Mutating an antibody Fv against a HicA family toxin

The starting design was an antibody Fv modelled against an addiction module toxin of the HicA family, with its heavy chain (HC) making most of the contacts and its light chain (LC) the rest.

Target: MSSRLPRVSATEVIKVLEKIGFALSRQSGSHKIYKNAEGRRVTMPYHGNTILKLKTFKSILSDAGLTIEEFIELLKSS

Starting design: VH: QVQLVQSGAEVKKPGASVKVSCKAFGYDFLDYDIHWVRQAPGQGLEWVGWILPILGRTNYAQKFQGRVTMTRDTSISTAYMELSRLRSDDTAVYYCARSYNVLRGLDIWGQGTMVTVSS VL: DIQMTQSPSSVSASVGDRVTIACRASESVENSLNWYQQRPGKAPQLLIYAASNLQSGVPSRFSGSGSGTDFTLTINSLQPEDFATYYCQQNLSPPLTFGGGTKLEIK

Backbone model:
Amino acid sequence: MSSRLPRVSATEVIKVLEKIGFALSRQSGSHKIYKNAEGRRVTMPYHGNTILKLKTFKSILSDAGLTIEEFIELLKSS
Amino acid sequence: QVQLVQSGAEVKKPGASVKVSCKAFGYDFLDYDIHWVRQAPGQGLEWVGWILPILGRTNYAQKFQGRVTMTRDTSISTAYMELSRLRSDDTAVYYCARSYNVLRGLDIWGQGTMVTVSS
Amino acid sequence: DIQMTQSPSSVSASVGDRVTIACRASESVENSLNWYQQRPGKAPQLLIYAASNLQSGVPSRFSGSGSGTDFTLTINSLQPEDFATYYCQQNLSPPLTFGGGTKLEIK
């Protein structure tokens, strides 16, 4: 089964992060820092309606410990 | 009413396993993390680990790694903790507790399950 | 692992007294520090989260302060129901660790 990176905004990604227990911990300049109970940290660009650059989105998935399939499933459930 | 209800007390011999259940009532089970915390008689609180019900993802304290397994059944809003190769110093009350997210504490606790390990 | 040290281990006090309980972390936990009350034979109950936030339904005589490594729980005007054991807990980094507890007894 092939996985494709969806085109998503910061707002859409934040909704998924919140579903898996991340919460806004700190704001620093143009970025927000989200943390979860596992001790993971995700840095999110501040301006949320713009589609994230692919490199940024990949980094966020890795930091959150999400596979592409998990992310898509969580996004669809909202 | 929001509550967590745990399975009953267990008496086990060394080397056995125990599985404790924790059923959630009155809230959306998928919206909260579940933590397991134990308390040996007359002692303080010790974190065992955590499960994220929406994904089934877990994180265990290093001292329990390899002996503890946390699972859940989302269809009945129930979390489980199984501890294997029991020894006498595993005798404790085992609690489940929920947390909304990393910025909050453990706001609802189960009543506790006494696990006694003796020869 | 982040060690949490509570002091004192026990304290005797009278109804109406002000009591402070200290909690020290072995390294900074920022404001990720919670306080719990445990009455004999009961599960713990959350009092304070994120160092200083009062949990819903907890009386205003409880307050928390501190950041980094040094934290304090204060109980103003003790009531009979406050005689219990109190625990701090850091939730910045797994494993989530508790202090050793402070038993508050009636004098």

Nothing was measured in a lab: the structures were predicted, and each effect was judged by computation. Numbering runs sequentially along each chain, without an antibody numbering scheme.

In CDR-H2, HC L52, I54 and L55 lay against a helical patch formed by target I20, E70 and L74. HC W50 rested on the loop residues A37 and E38 of the target, while HC R57 formed a salt bridge with that glutamate. CDR-H3 covered target A23 and K35 through A37. LC E30 paired with target K35, and LC P94 met target E38. Each step below mutated the best design so far, called the template.

1. LC P94F replaced the CDR-L3 proline that lay against target E38. The variant showed improved predicted binding and became the template. The phenylalanine covered both target A37 and E38, and HC I54 picked up target I20. The broad ring probably buried more of the target loop than proline could.

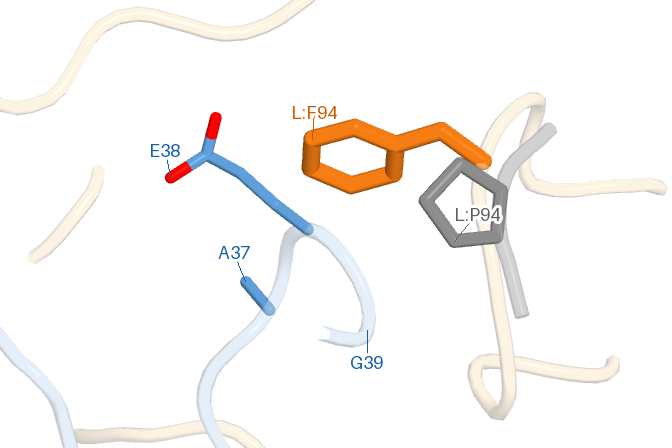
LC P94F beside target A37, E38 and G39, with the old side chain gray, the new one orange and target residues blue. These views use one predicted model apiece and draw its polar contacts as dashes; some don't hold up in repeat predictions, and the text doesn't count them.

2. HC V102I enlarged a CDR-H3 valine that sat against target K35, N36 and A37. Grafting it onto the template loosened the predicted grip, so it was set aside. Isoleucine touched the same residues; elsewhere, HC R57 settled against target E38 and LC E30 lost its salt bridge. The extra carbon may have been hard to accommodate in these surroundings.

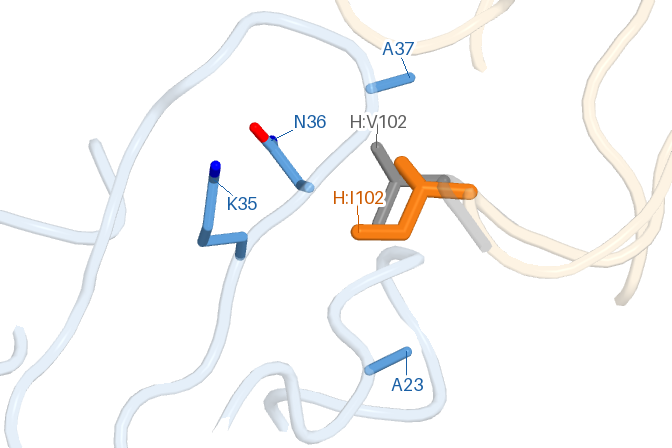
HC V102I beside target A23, K35, N36 and A37.

3. HC L55M exchanged a leucine touching target I20 for a longer, more flexible side chain. The binder bearing it was predicted to perform like the template, and leucine stayed. Methionine reached target L66 and E70 as well as I20, but the wider reach brought no evident benefit.

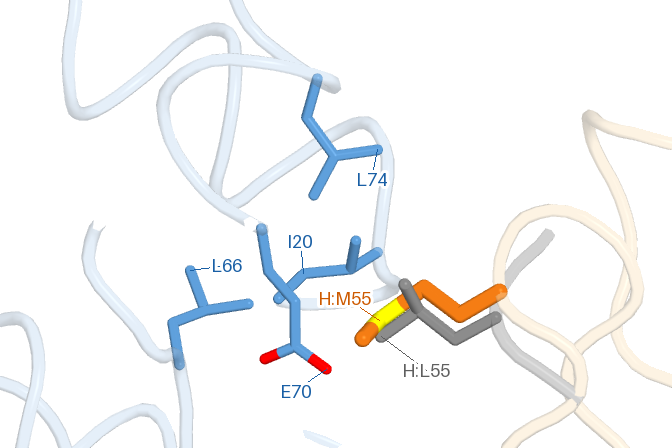
HC L55M among target I20, L66, E70 and L74.

4. HC L30Y put an aromatic ring in CDR-H1, where leucine only grazed target K19. Predicted affinity worsened sharply, and the template stood. Tyrosine made the same faint contact, so the interface contacts did not explain the loss.

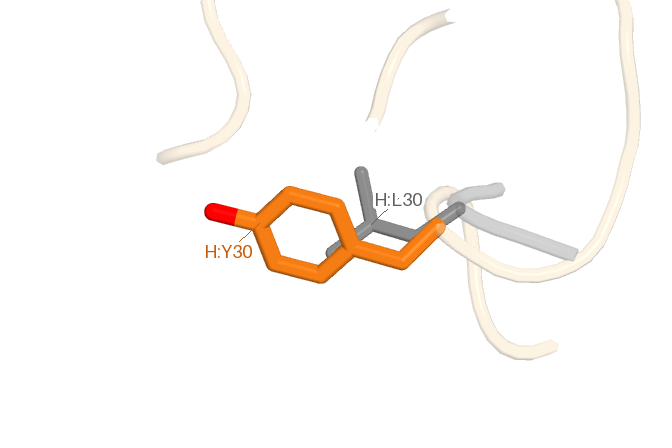
HC L30Y, with no target residue near enough to draw.

5. HC Y100K replaced a CDR-H3 tyrosine that had no lasting contact with the target. The variant showed improved binding in the prediction and was carried forward. Lysine found no steady partner either. An effect on charge or loop shape was possible, but the contacts offered no reason.

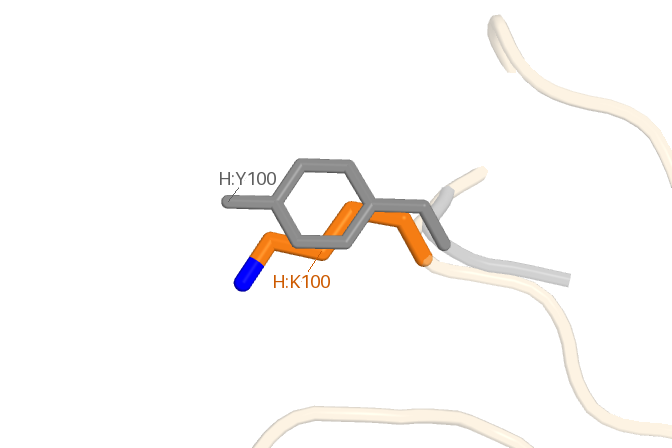
HC Y100K, with no target residue in drawing range.

6. HC L52V shortened a leucine resting on target I20. On the template, it greatly loosened the modelled grip and was dropped. Valine still met target I20, which suggested that the fit mattered: a shorter side chain, branched next to the backbone, may have filled the space poorly.

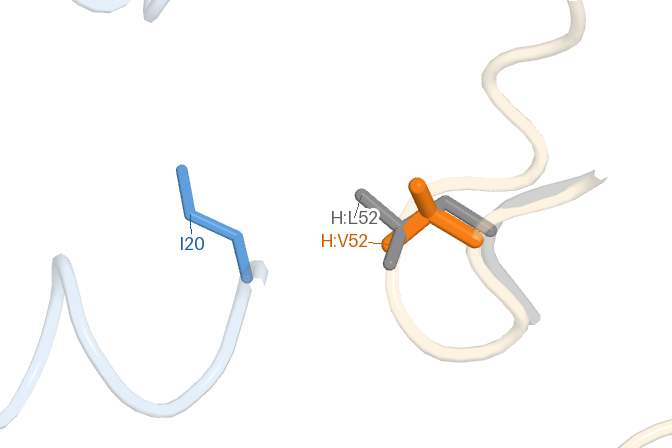
HC L52V next to target I20.

7. HC W50Y and HC L52F together changed a tryptophan lying on target E38 and the leucine on target I20. The binder bearing both was predicted to fall far below the template, and neither was kept. It could not be placed reliably on the target. A smaller ring at HC 50 or crowding at HC 52 could have been responsible, but neither mutation was tried alone.

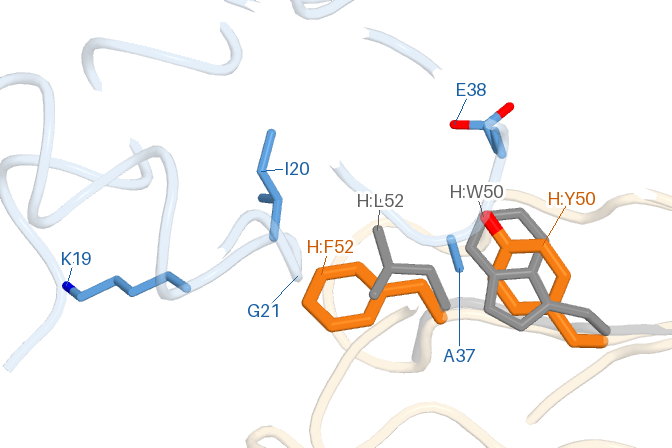
HC W50Y and L52F laid onto the template's pose, near target K19, I20, G21, A37 and E38.

8. LC F94L removed the ring that covered target A37 and E38. Computed affinity worsened, so phenylalanine remained. Leucine touched both residues, HC W50 gained target A37, and LC E30 lost its salt bridge. A flat aromatic face seemed to suit this loop better than a branched aliphatic group.

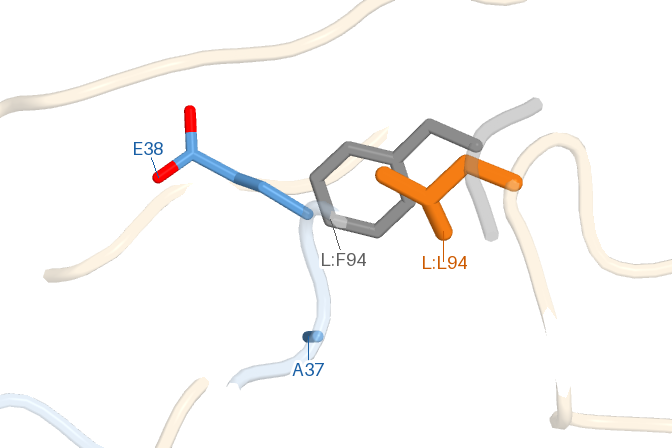
LC F94L beside target A37 and E38.

9. HC I54D and HC R57T came together. The isoleucine had touched target K19, I20 and L74; the arginine, though near the like charge of target R40, had paired with target E38 and hydrogen-bonded to the backbone of target A64 and G65. The variant showed greatly reduced predicted binding and was discarded. No trustworthy bound arrangement emerged. A charge on a hydrophobic patch and the loss of arginine's polar bonds were both plausible causes, which this step could not separate.

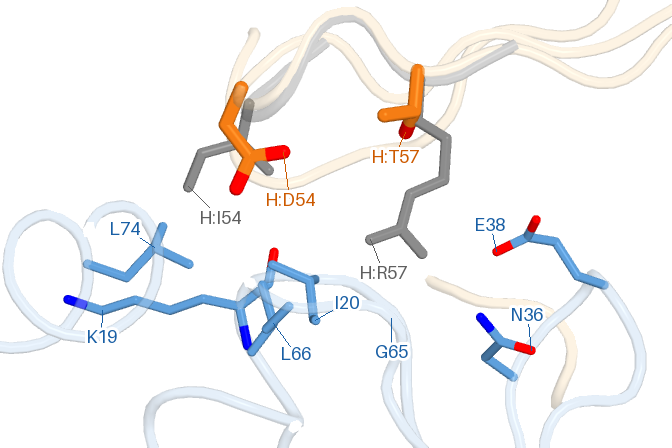
HC I54D and R57T laid onto the template's pose, near target K19, I20, E38, G65 and L74.

10. HC V102I returned, now with LC N91G. The valine lay along target K35 through A37, while the asparagine had no stable target contact. Grafting the pair onto the template tightened its predicted grip, and both were kept. Isoleucine held the same partners, glycine brushed target A37, and LC F94 gained a backbone-to-backbone hydrogen bond with that alanine. Since HC V102I alone had hurt an earlier template, glycine may have made room for it or let CDR-L3 settle closer, though glycine was never tested alone.

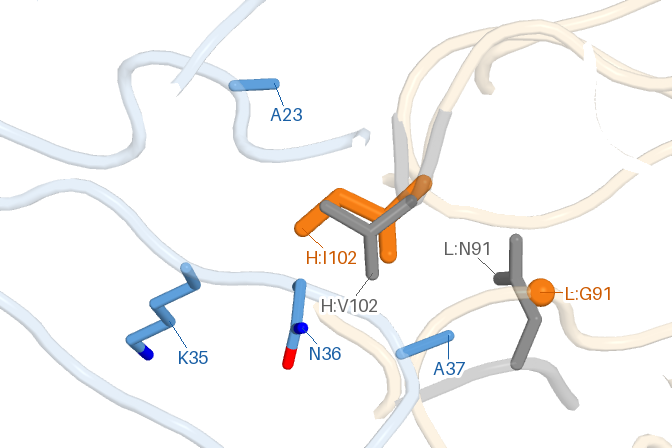
HC V102I and LC N91G with target A23, K35, N36 and A37.

11. LC L92T placed a small polar residue where leucine lightly touched target N36 and A37. The binder bearing it underperformed the template in the prediction and was not kept. Threonine retained those light contacts, while HC I54 lost target K19, hinting at an indirect shift in how the Fv sat.

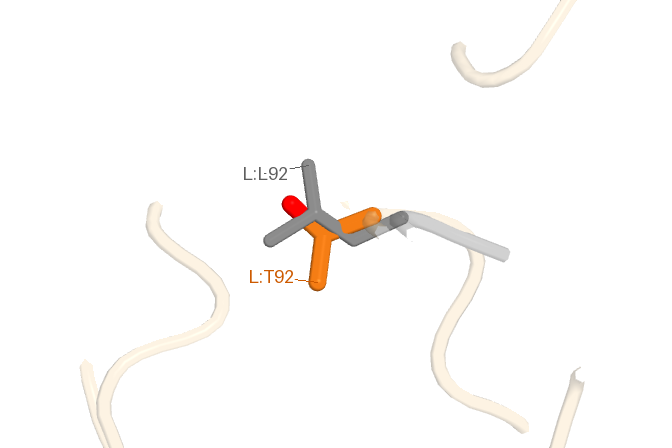
LC L92T, with no target residue close enough to show.

12. LC L92H replaced the same leucine, at the fringe of target N36 and A37. Expected affinity worsened, and leucine again stayed. Histidine only skimmed target K35. With both polar replacements faring worse, leucine's hydrophobic bulk may have helped to support its own loop.

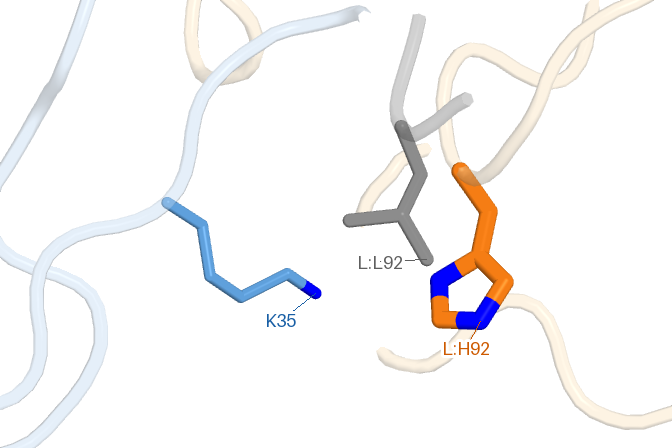
LC L92H near target K35.

13. LC E30D shortened the CDR-L1 glutamate that formed a salt bridge with target K35. The variant showed essentially unchanged predicted binding, and the template was retained. Aspartate made no steady target contact, so the bridge appeared dispensable, and its loss was unlikely to explain steps 2 and 8 by itself.

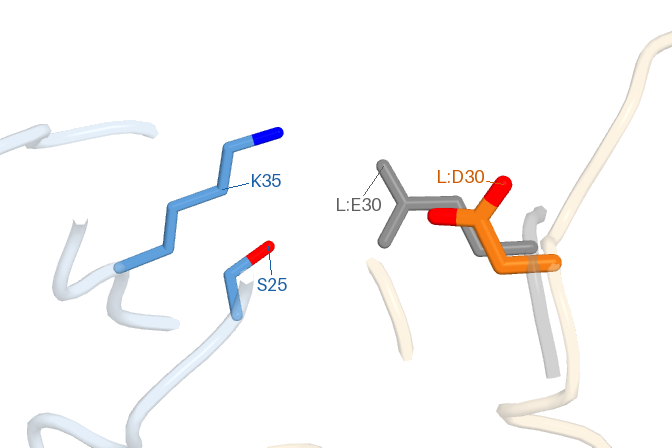
LC E30D with target S25 and K35.

14. LC S93L enlarged a CDR-L3 serine that just reached target A37. Adding it improved the modelled grip, and this variant became the template. Leucine lightly touched target A37, E38 and G39. It may have shielded more of that loop, although such faint contacts left the reason uncertain.

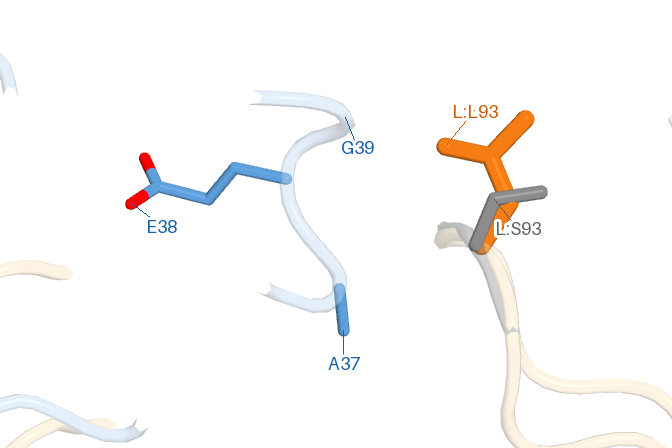
LC S93L alongside target A37, E38 and G39.

15. HC L55V trimmed a leucine that now lay against target I20 and E70. The binder bearing it was predicted to underperform the template and was set aside. Valine kept target E70 but lost I20, while HC R57 gained a hydrogen bond to the backbone of target A64. Leucine and methionine had both reached target I20, so length was probably what counted.

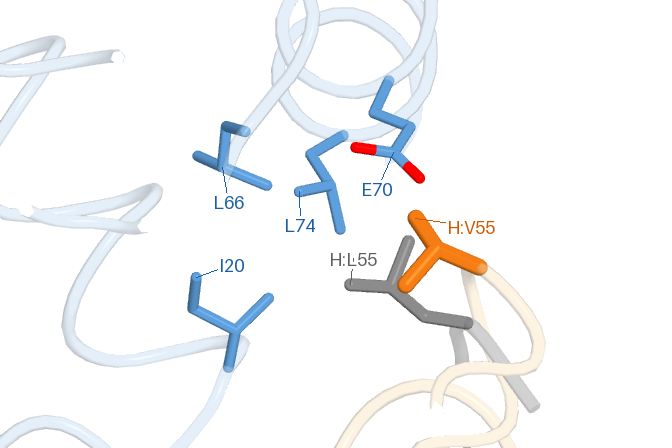
HC L55V among target I20, L66, E70 and L74.

16. LC F94Y added a hydroxyl to the residue that covered target A37 and E38 and shared a backbone hydrogen bond with the former. Predicted affinity fell, and phenylalanine was retained. Tyrosine preserved those contacts, though HC L55 slipped off target I20. The hydroxyl may have been awkward to accommodate, but the local contacts did not show why.

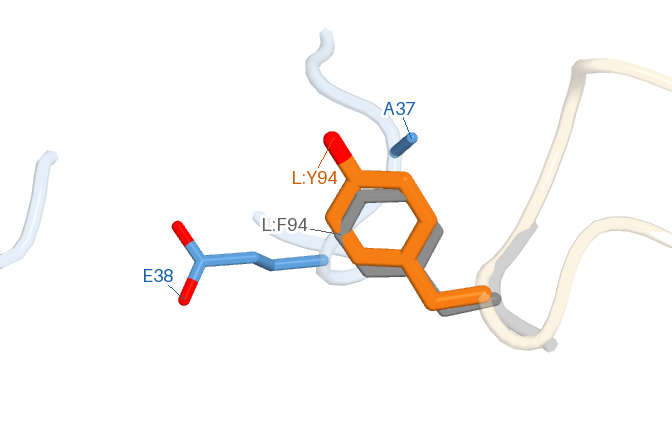
LC F94Y beside target A37 and E38.

17. HC K100R kept the positive charge of a lysine that by now grazed target E18 and G21. The variant showed about the same computed binding, so lysine stayed. Arginine hydrogen-bonded to the backbone of target E18 without evident gain. Charge, or simply the absence of tyrosine, may have mattered more than a particular bond.

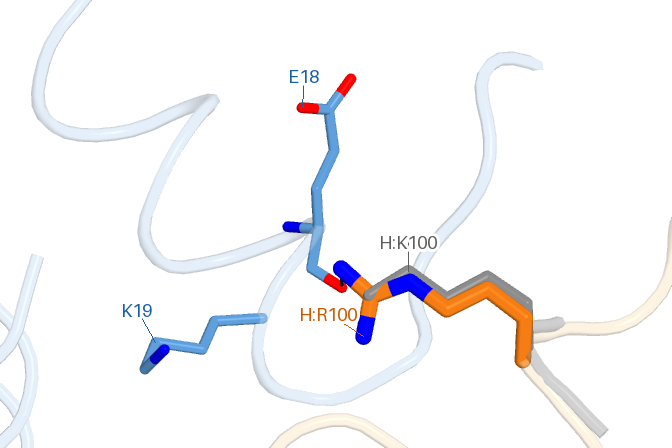
HC K100R near target E18 and K19.

18. HC S99D introduced a negative charge at a CDR-H3 serine with no persistent target contact. Grafting it onto the template greatly loosened the predicted grip, and it was dropped. Aspartate also lacked a target partner, yet HC W50, I54 and L55 lost target E38, K19 and I20, respectively. HC R57 gained a salt bridge to target E70, and LC L93 pressed closer to target A37. The charge may have disturbed CDR-H3 and shifted the whole interface.

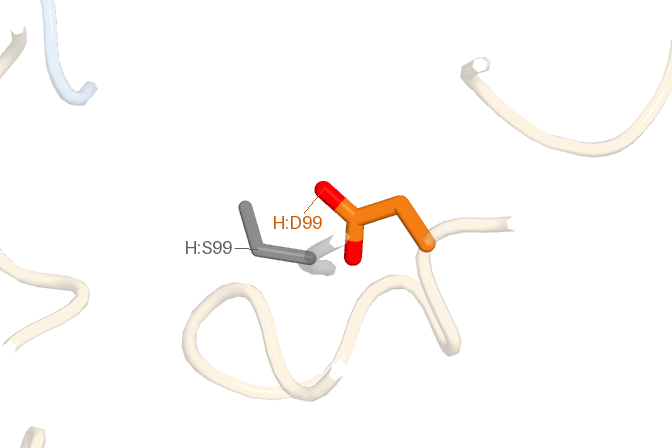
HC S99D, with no target residue near enough to draw.

The best design in the series was the template from step 14, carrying HC Y100K and V102I with LC N91G, S93L and P94F. It was predicted to bind far better than the start, and its interface was modelled with confidence.

Final design: VH: QVQLVQSGAEVKKPGASVKVSCKAFGYDFLDYDIHWVRQAPGQGLEWVGWILPILGRTNYAQKFQGRVTMTRDTSISTAYMELSRLRSDDTAVYYCARSKNILRGLDIWGQGTMVTVSS VL: DIQMTQSPSSVSASVGDRVTIACRASESVENSLNWYQQRPGKAPQLLIYAASNLQSGVPSRFSGSGSGTDFTLTINSLQPEDFATYYCQQGLLFPLTFGGGTKLEIK

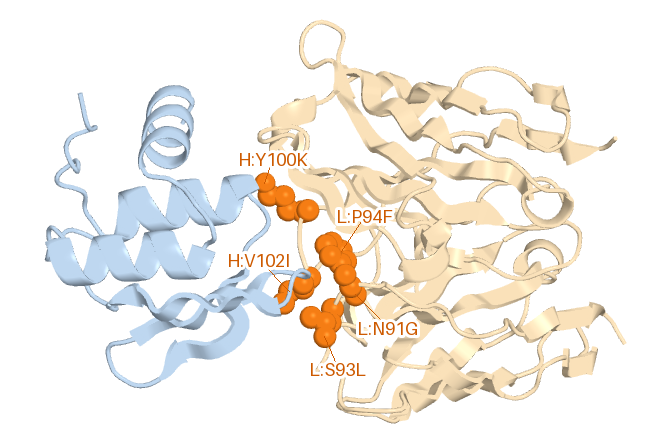
The whole final complex, with the target pale blue, the binder pale orange and side chains that differ from the start as orange spheres.

Overall, the predictions favored a binder that held two patches of this target. The helical patch around target I20 and L74 was best served by aliphatic side chains with enough reach: leucine at HC 52 and leucine or methionine at HC 55, alongside HC I54. At its edge, HC D31 formed a salt bridge with target K19.

On the second patch, target K35 through G39, the predictions favored phenylalanine at LC 94 over proline, leucine or tyrosine, leucines at LC 92 and 93, and HC I102 when accompanied by LC G91. HC W50 and R57 supplied an aromatic face and a positive charge for target E38, though neither was varied alone. Nearby, HC N101 and L103 rested on target A23, and either lysine or arginine suited HC 100.

The changes to avoid, by these predictions, were valine at HC 52 or 55, polar residues at LC 92, and the paired mutations HC W50Y with L52F and HC I54D with R57T. Tyrosine at HC 30 and aspartate at HC 99 were also very costly, even though those positions had little or no contact with the target.